Client: The target is D-ornithine 4,5-aminomutase subunit alpha. What sort of site does it offer?

Consultant: A mostly helical surface, where nonpolar side chains lie among charged and polar ones.

Client: Here is the target sequence: MKERNDDFEVRRQHLKGMSDQELRTYFLELSDKLVDPLLDLAYKNTSKSIERSVLLRMGFNSLEAKGIVDILNDKNLLRKGTGHCVYLVAKNNDIDIHEAGLLIQNGDEIDYLMEYFDNHE

And here is the starting design, an 89-residue minibinder: DLLEVRLGEEGYDELVRLAIKNADAVEAAEEEESDETIAARIAVLKELAEFTAEHKDVFEELAEESDDEELREMGYTMLEIAEVYELLQ

How are substitutions judged?

Consultant: Structures and outcomes alike come from a prediction model's assessment of the interface, not from lab measurements. Each trial alters the running best and is compared with it. At the start, the binder meets the target mainly through its helices 2, 3 and 4.

Client: What happens in the first trial, V16I/A19F/N22Q?

Consultant: It is inferior by the score. The original helix 2 residues lie against target Ala42, Leu38 and Ser31, respectively, with binder Asn22 supplying hydrogen bonds. All three replacements are larger, so crowding is plausible, but the variant cannot be placed reliably on the target. The starting design stays.

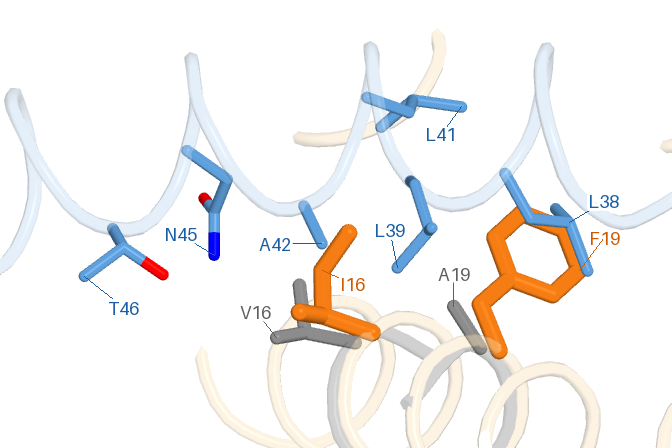
V16I and A19F overlaid on the earlier pose near target Leu38 and Ala42, with old side chains gray, new ones orange and target residues blue. These views use one predicted model apiece and draw its polar contacts as dashes; some don't hold up in repeat predictions, and the text doesn't count them.

Client: What about D1S/D24I/I42F?

Consultant: The modelled interface improves, making this the running best. On binder helix 3, Ile42 touches only target Leu28, whereas Phe42 also reaches Arg24 and Phe27. The broad ring probably covers this patch better. Binder positions 1 and 24 make no lasting contact at this stage, though their contribution cannot be excluded.

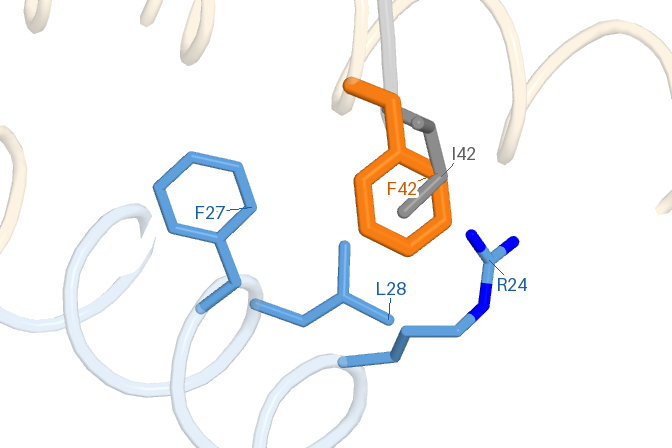
I42F beside target Arg24, Phe27 and Leu28.

Client: How does V26A/L45F/L87R fare?

Consultant: It is predicted to be damaging and is dropped. Binder Val26 rests on target Ser31 and Val35, while alanine only grazes the surface. Binder Phe45 keeps target Phe27 but loses Leu28 and Ser31, and binder Arg87 trades packing on target Leu15 for a backbone hydrogen bond. Thinner packing overall may be the cost.

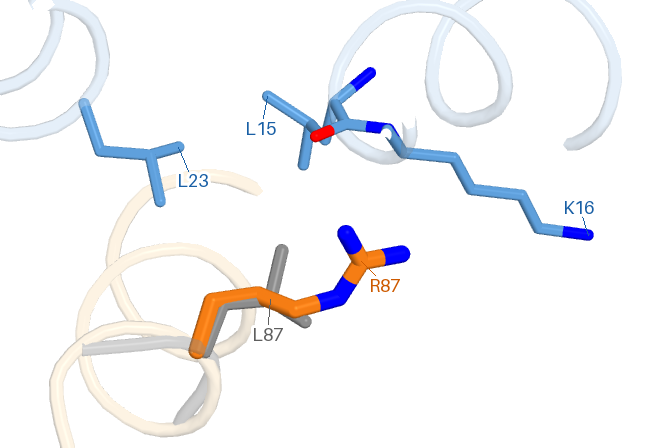
L87R near target Leu15, Lys16 and Leu23, with the old binder overlaid on the new pose.

Client: And L15S/Y76V/L87A?

Consultant: The modelled interface deteriorates, so the running best stands. Each side chain shrinks: binder position 15 lets go of target Leu41, position 76 of Phe8 and Arg11, and position 87 of Leu15. New contacts along helix 2 apparently fail to repay the lost nonpolar coverage.

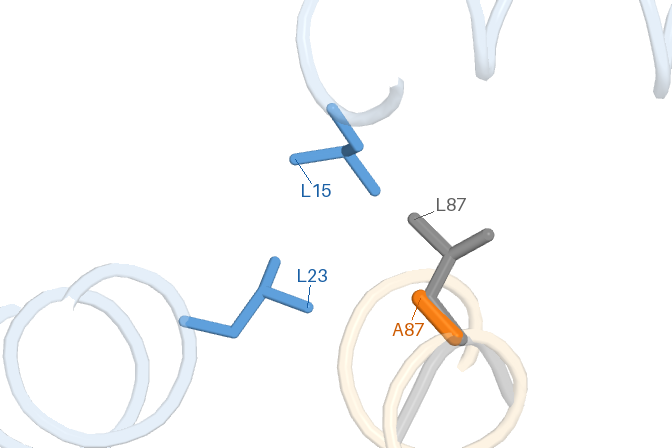
L87A near target Leu15 and Leu23, with the old binder overlaid on the new pose.

Client: What comes of A19G/K56R/M74L?

Consultant: It is superior by the score, and all three carry forward. Binder Gly19 has less contact with target Leu38 than alanine does, binder Leu74 meets that leucine just as methionine does, and position 56 has no stable partner. These contacts explain little, although binder Leu15 and Val16 now reach target Leu38 and Leu41, respectively, so helix 2 may settle differently.

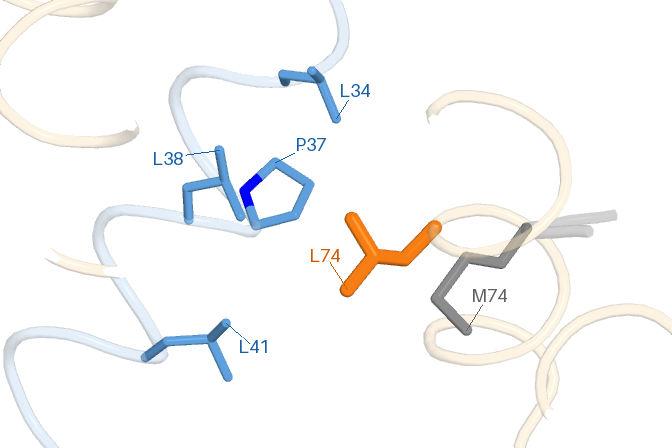
M74L among target Leu34, Pro37, Leu38 and Leu41.

Client: What does V16I/K21L do?

Consultant: It is predicted to be advantageous and becomes the running best. Binder Ile16 keeps target Ala42 and exchanges Leu41 for Ile50. Binder Leu21 lies against target Arg57, where lysine has no lasting contact, and binder Glu14 gains a salt bridge to that arginine. Removing a positive charge near it may help. V16I also appears in the first trial, so its companions or background evidently matter.

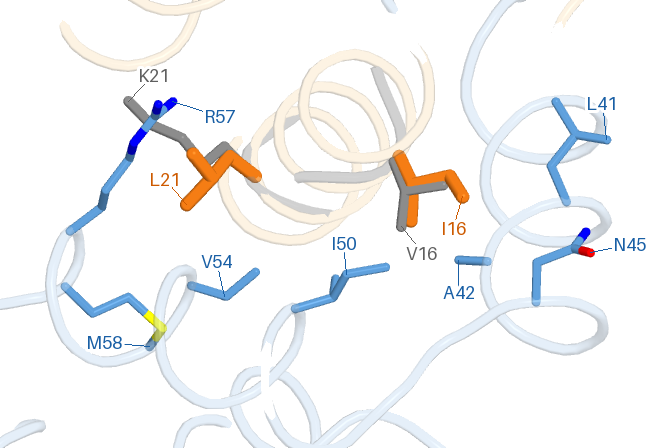
V16I and K21L near target Ala42, Ile50 and Arg57, with the old binder overlaid on the new pose.

Client: What about I20R alone?

Consultant: The modelled interface improves greatly, and the substitution is kept. On binder helix 2, Arg20 preserves isoleucine's packing against target Ala42 and Val54. It adds contact with target Gly81, a salt bridge to Glu51 and a hydrogen bond to the Arg79 backbone. Arginine seems suited because its hydrocarbon stem covers the nonpolar surface while its charged tip reaches polar partners beyond.

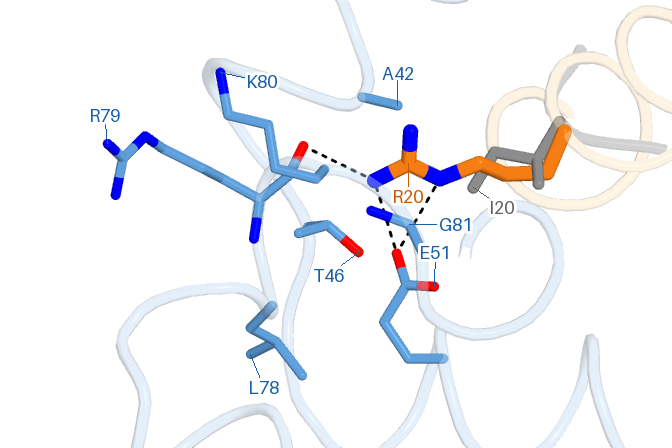
I20R among target Ala42, Glu51, Arg79 and Gly81.

Client: How does E69V/E83D compare?

Consultant: It is predicted to be tolerated, with no real gain, and is not adopted. On binder helix 4, position 69 has no stable contact either way. The shorter Asp83 still touches target Phe8 and Arg12 but loses the salt bridge to Arg12, suggesting that this bridge is dispensable.

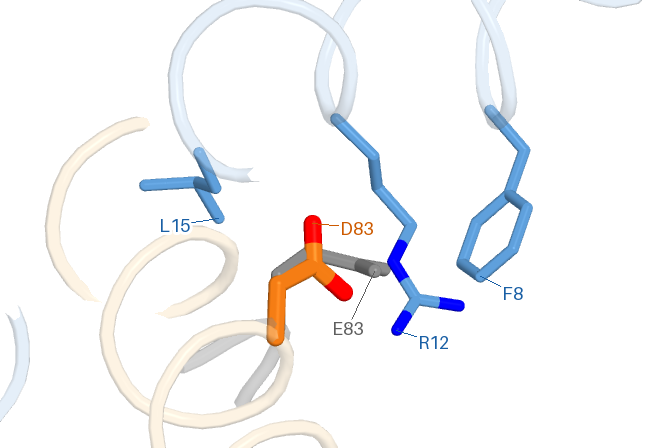
E83D beside target Phe8, Arg12 and Leu15.

Client: And I16V/I81L?

Consultant: It is far inferior by the score and is discarded. Binder Val16 touches target Leu41 in place of Asn45. On helix 4, Leu81 holds target Phe27 and Leu30 but loses Leu34, as does binder Leu48. Leucine and isoleucine differ only in branching, so shape may matter here, but the two substitutions are not separated.

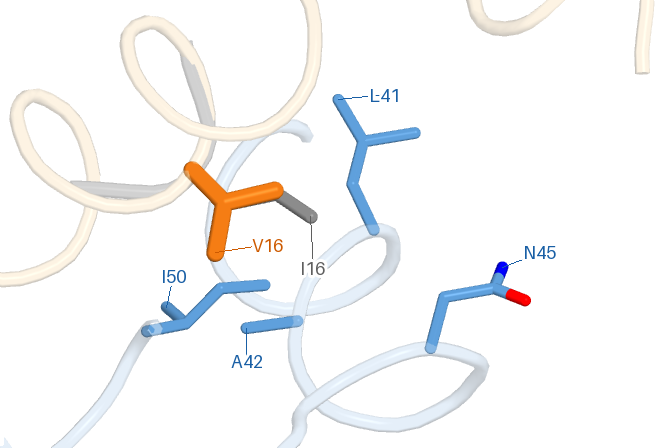
I16V among target Leu41, Ala42, Asn45 and Ile50.

Client: What is the outcome of R20K/L21K?

Consultant: The modelled interface deteriorates sharply, and neither is kept. Binder Lys20 retains only target Ala42, without the links to Glu51 and Arg79. Binder Lys21 leaves target Arg57, and the bridge from binder Glu14 disappears too. Positive charge alone does not seem to reproduce what Arg20 does.

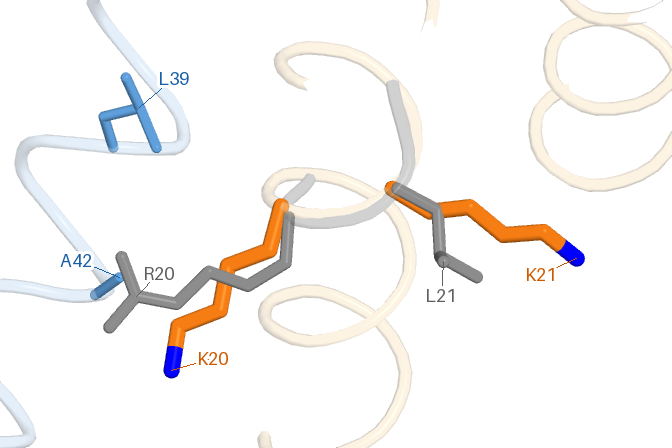
R20K and L21K with target Leu39 and Ala42, the old binder overlaid on the new pose.

Client: And R20K/E31D/R56K?

Consultant: It is predicted to be very damaging, so the running best holds. Here binder Lys20 does pair with target Glu51, but misses Gly81 and the Arg79 backbone. Binder Asp31 gains bonds to target Tyr87 and Lys91, while position 56 loses a faint touch on target Phe8. Those gains may be unable to replace the fit of arginine's broad, flat tip at position 20.

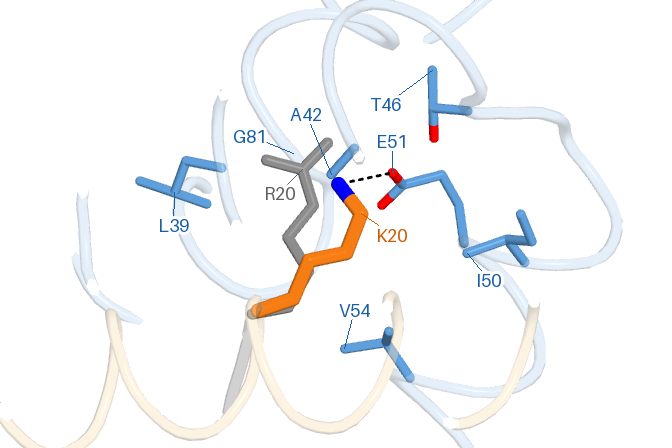
R20K among target Ala42, Ile50, Glu51 and Val54.

Client: How does L21R/I81F turn out?

Consultant: It is markedly inferior by the score and is set aside. Binder Arg21 gives up leucine's contact with target Arg57, perhaps through charge repulsion. Binder Phe81 keeps target Phe27, Leu30 and Leu34 and adds Ser31, yet helix 2 loses contacts with target Ala42 and Met58. Extra local contact need not mean a better overall fit.

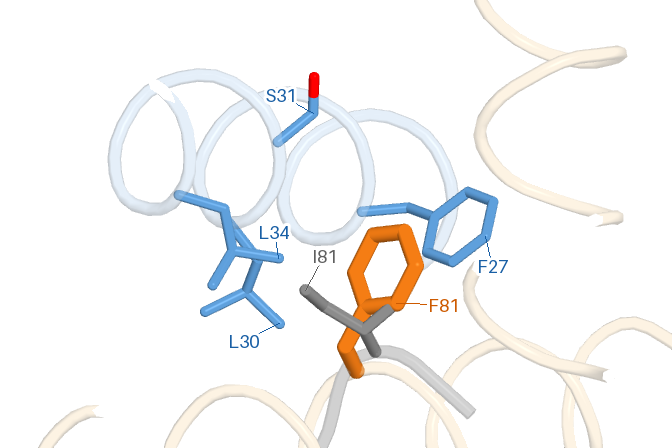
I81F among target Phe27, Leu30, Ser31 and Leu34.

Client: What about Y12F/E31A?

Consultant: It is superior by the score and becomes the running best. Lacking the hydroxyl, binder Phe12 loses a hydrogen bond to target Asn45, but still rests against it and also meets Leu41. At the other end of helix 2, Ala31 only brushes target Tyr87 and Lys91. Better nonpolar packing is a possible reason, though neither substitution is tested alone.

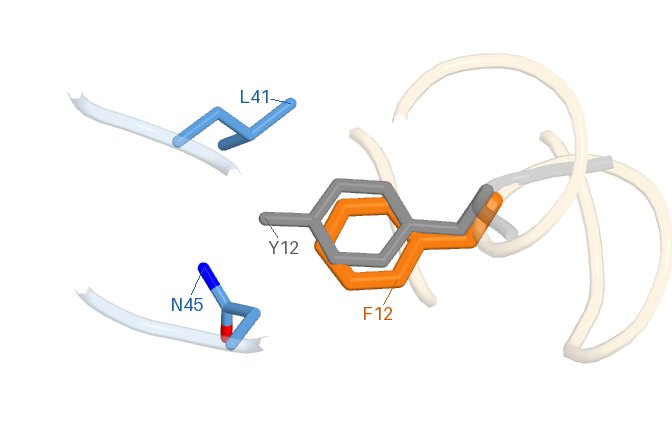
Y12F beside target Leu41 and Asn45.

Client: What does R17A do?

Consultant: It is about level by the score, so binder Arg17 stays. That arginine hydrogen-bonds to target Ser53 and lies against Val54, but also sits near the like-charged Arg57. Alanine hardly reaches the surface. Lost contact and relieved repulsion may roughly cancel.

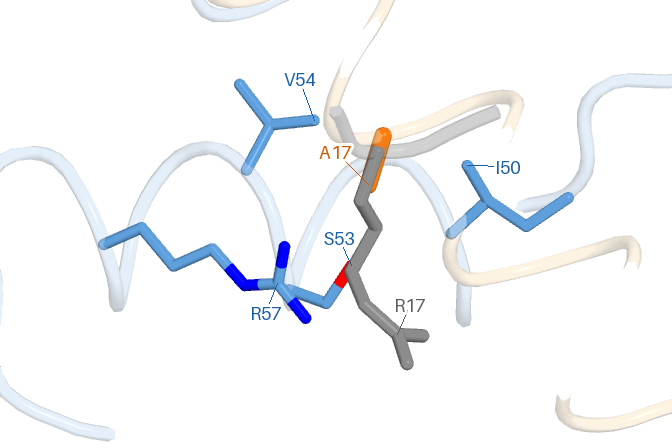
R17A near target Ile50, Ser53, Val54 and Arg57.

Client: And F12R/R20A/N22M?

Consultant: The modelled interface deteriorates severely, and the variant is dropped. Binder Arg12 loses target Leu41, binder Ala20 keeps only target Val54, and binder Met22 touches target Ser31 without asparagine's hydrogen bond to its backbone. Given the effect of I20R alone, removing that arginine is probably a major part of the loss.

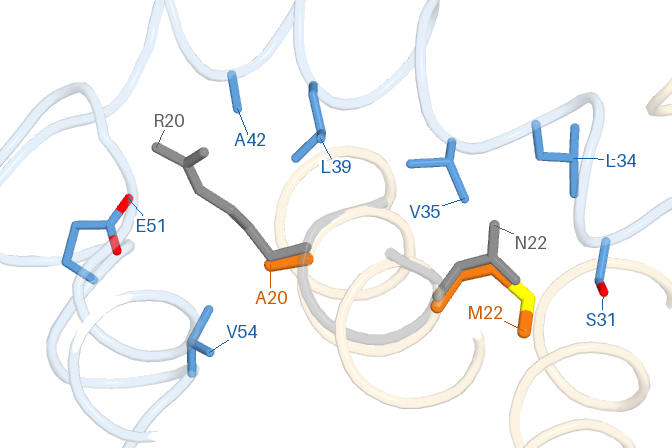
R20A and N22M with target Ser31, Ala42, Glu51 and Val54.

Client: How does E86M fare?

Consultant: It is predicted to be neutral and is not carried forward. On binder helix 4, Glu86 forms a salt bridge with target Arg12, whereas methionine finds no regular partner. As at binder position 83, an individual bridge to this arginine appears to add little.

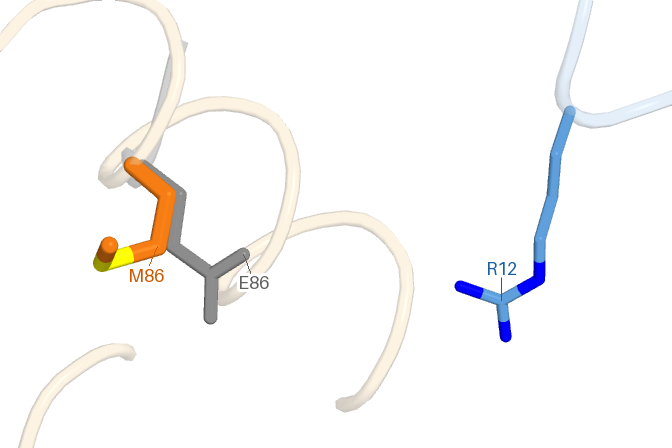
E86M near target Arg12.

Client: What happens with L21D/R41Q?

Consultant: It is predicted to be strongly damaging, leaving the running best unchanged. Binder Asp21 forms a salt bridge with target Arg57, but binder Glu47 loses its own. On helix 3, Gln41 still touches target Leu28 but lacks arginine's hydrogen bonds to Ser31 and the Leu28 backbone, and its bridge to Asp32. Losing that network, the Leu21 packing or both could explain the result.

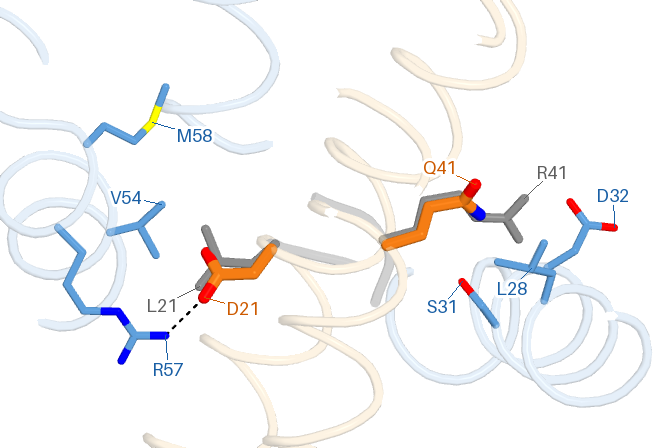
R41Q and L21D with target Leu28, Ser31, Asp32 and Arg57.

Client: What about R20K/L21R/N22M?

Consultant: It is far inferior by the score and is rejected. Binder Lys20 keeps the bonds to target Glu51 and Arg79 this time, though it loses Val54 and Gly81. Binder Arg21 puts a positive charge against target Arg57, and binder Met22 again lacks the hydrogen bond to target Ser31. Preserving the polar links at position 20 is apparently insufficient amid these changes.

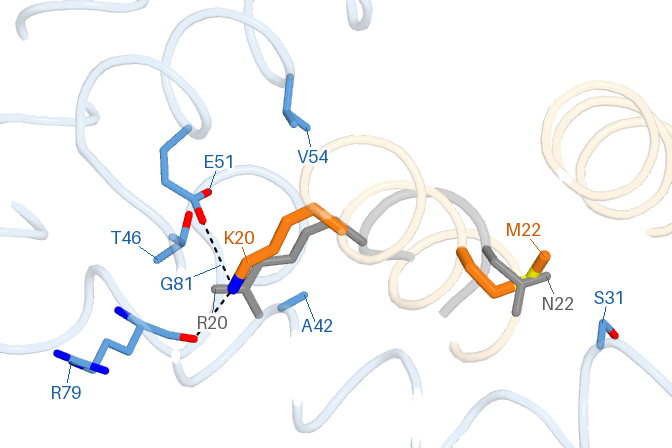
R20K and N22M with target Ser31, Ala42, Glu51 and Arg79.

Client: And L87Y?

Consultant: The modelled interface is essentially unchanged, so binder Leu87 stays. Tyrosine maintains the packing on target Leu15 and Leu23 and adds Lys16. This end of helix 4 seems to have room for a ring without benefiting from it.

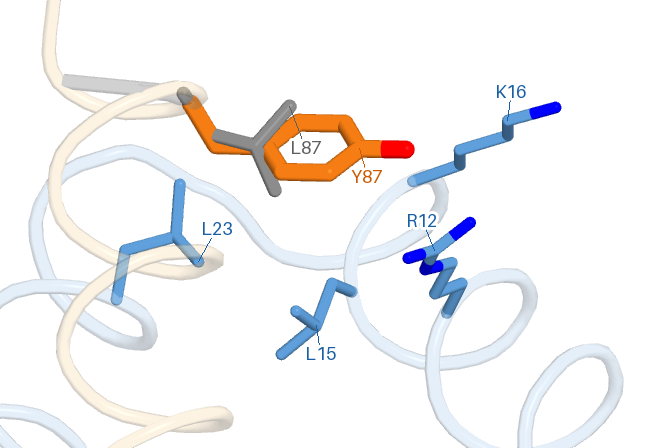
L87Y beside target Leu15, Lys16 and Leu23.

Client: Which design is best overall?

Consultant: The one from the Y12F/E31A trial, which carries D1S/Y12F/V16I/A19G/I20R/K21L/D24I/E31A/I42F/K56R/M74L. It is far superior to the start by the score, and its interface is predicted with confidence. Its sequence is: SLLEVRLGEEGFDELIRLGRLNAIAVEAAEAEESDETIAARFAVLKELAEFTAEHRDVFEELAEESDDEELRELGYTMLEIAEVYELLQ

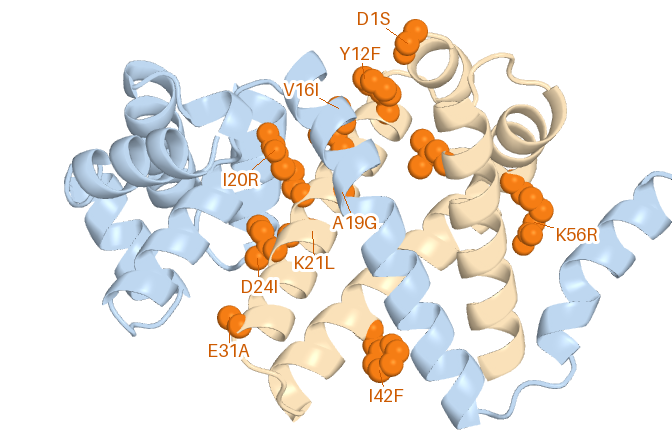
The whole final complex, with the target pale blue, the binder pale orange and side chains that differ from the start as orange spheres.

Client: What does this target want from a binder?

Consultant: The predictions most clearly favor arginine at binder position 20, lying across target Ala42 and Val54 to reach Glu51 and the Arg79 backbone. Every variant with lysine or alanine there fares much worse, although each carries other substitutions.

With less certainty, since they are tested in groups, the predictions favor nonpolar Phe12, Ile16 and Leu21 on binder helix 2, facing target Leu41, Ile50 and Arg57. Binder Phe42, Leu45 and Ile81 cover the patch around target Phe27, while binder Asn22 and Arg41 supply polar bonds around target Ser31 and Asp32. In the final model, binder Ile24 also rests against target Met58, His84 and Tyr87.

The results argue against a charge of either sign at binder position 21, against giving up the bonds of Asn22 or Arg41, and against shrinking several packing residues at once. Binder positions 17, 83 and 86 look more forgiving, and position 87 is predicted to accept either leucine or tyrosine.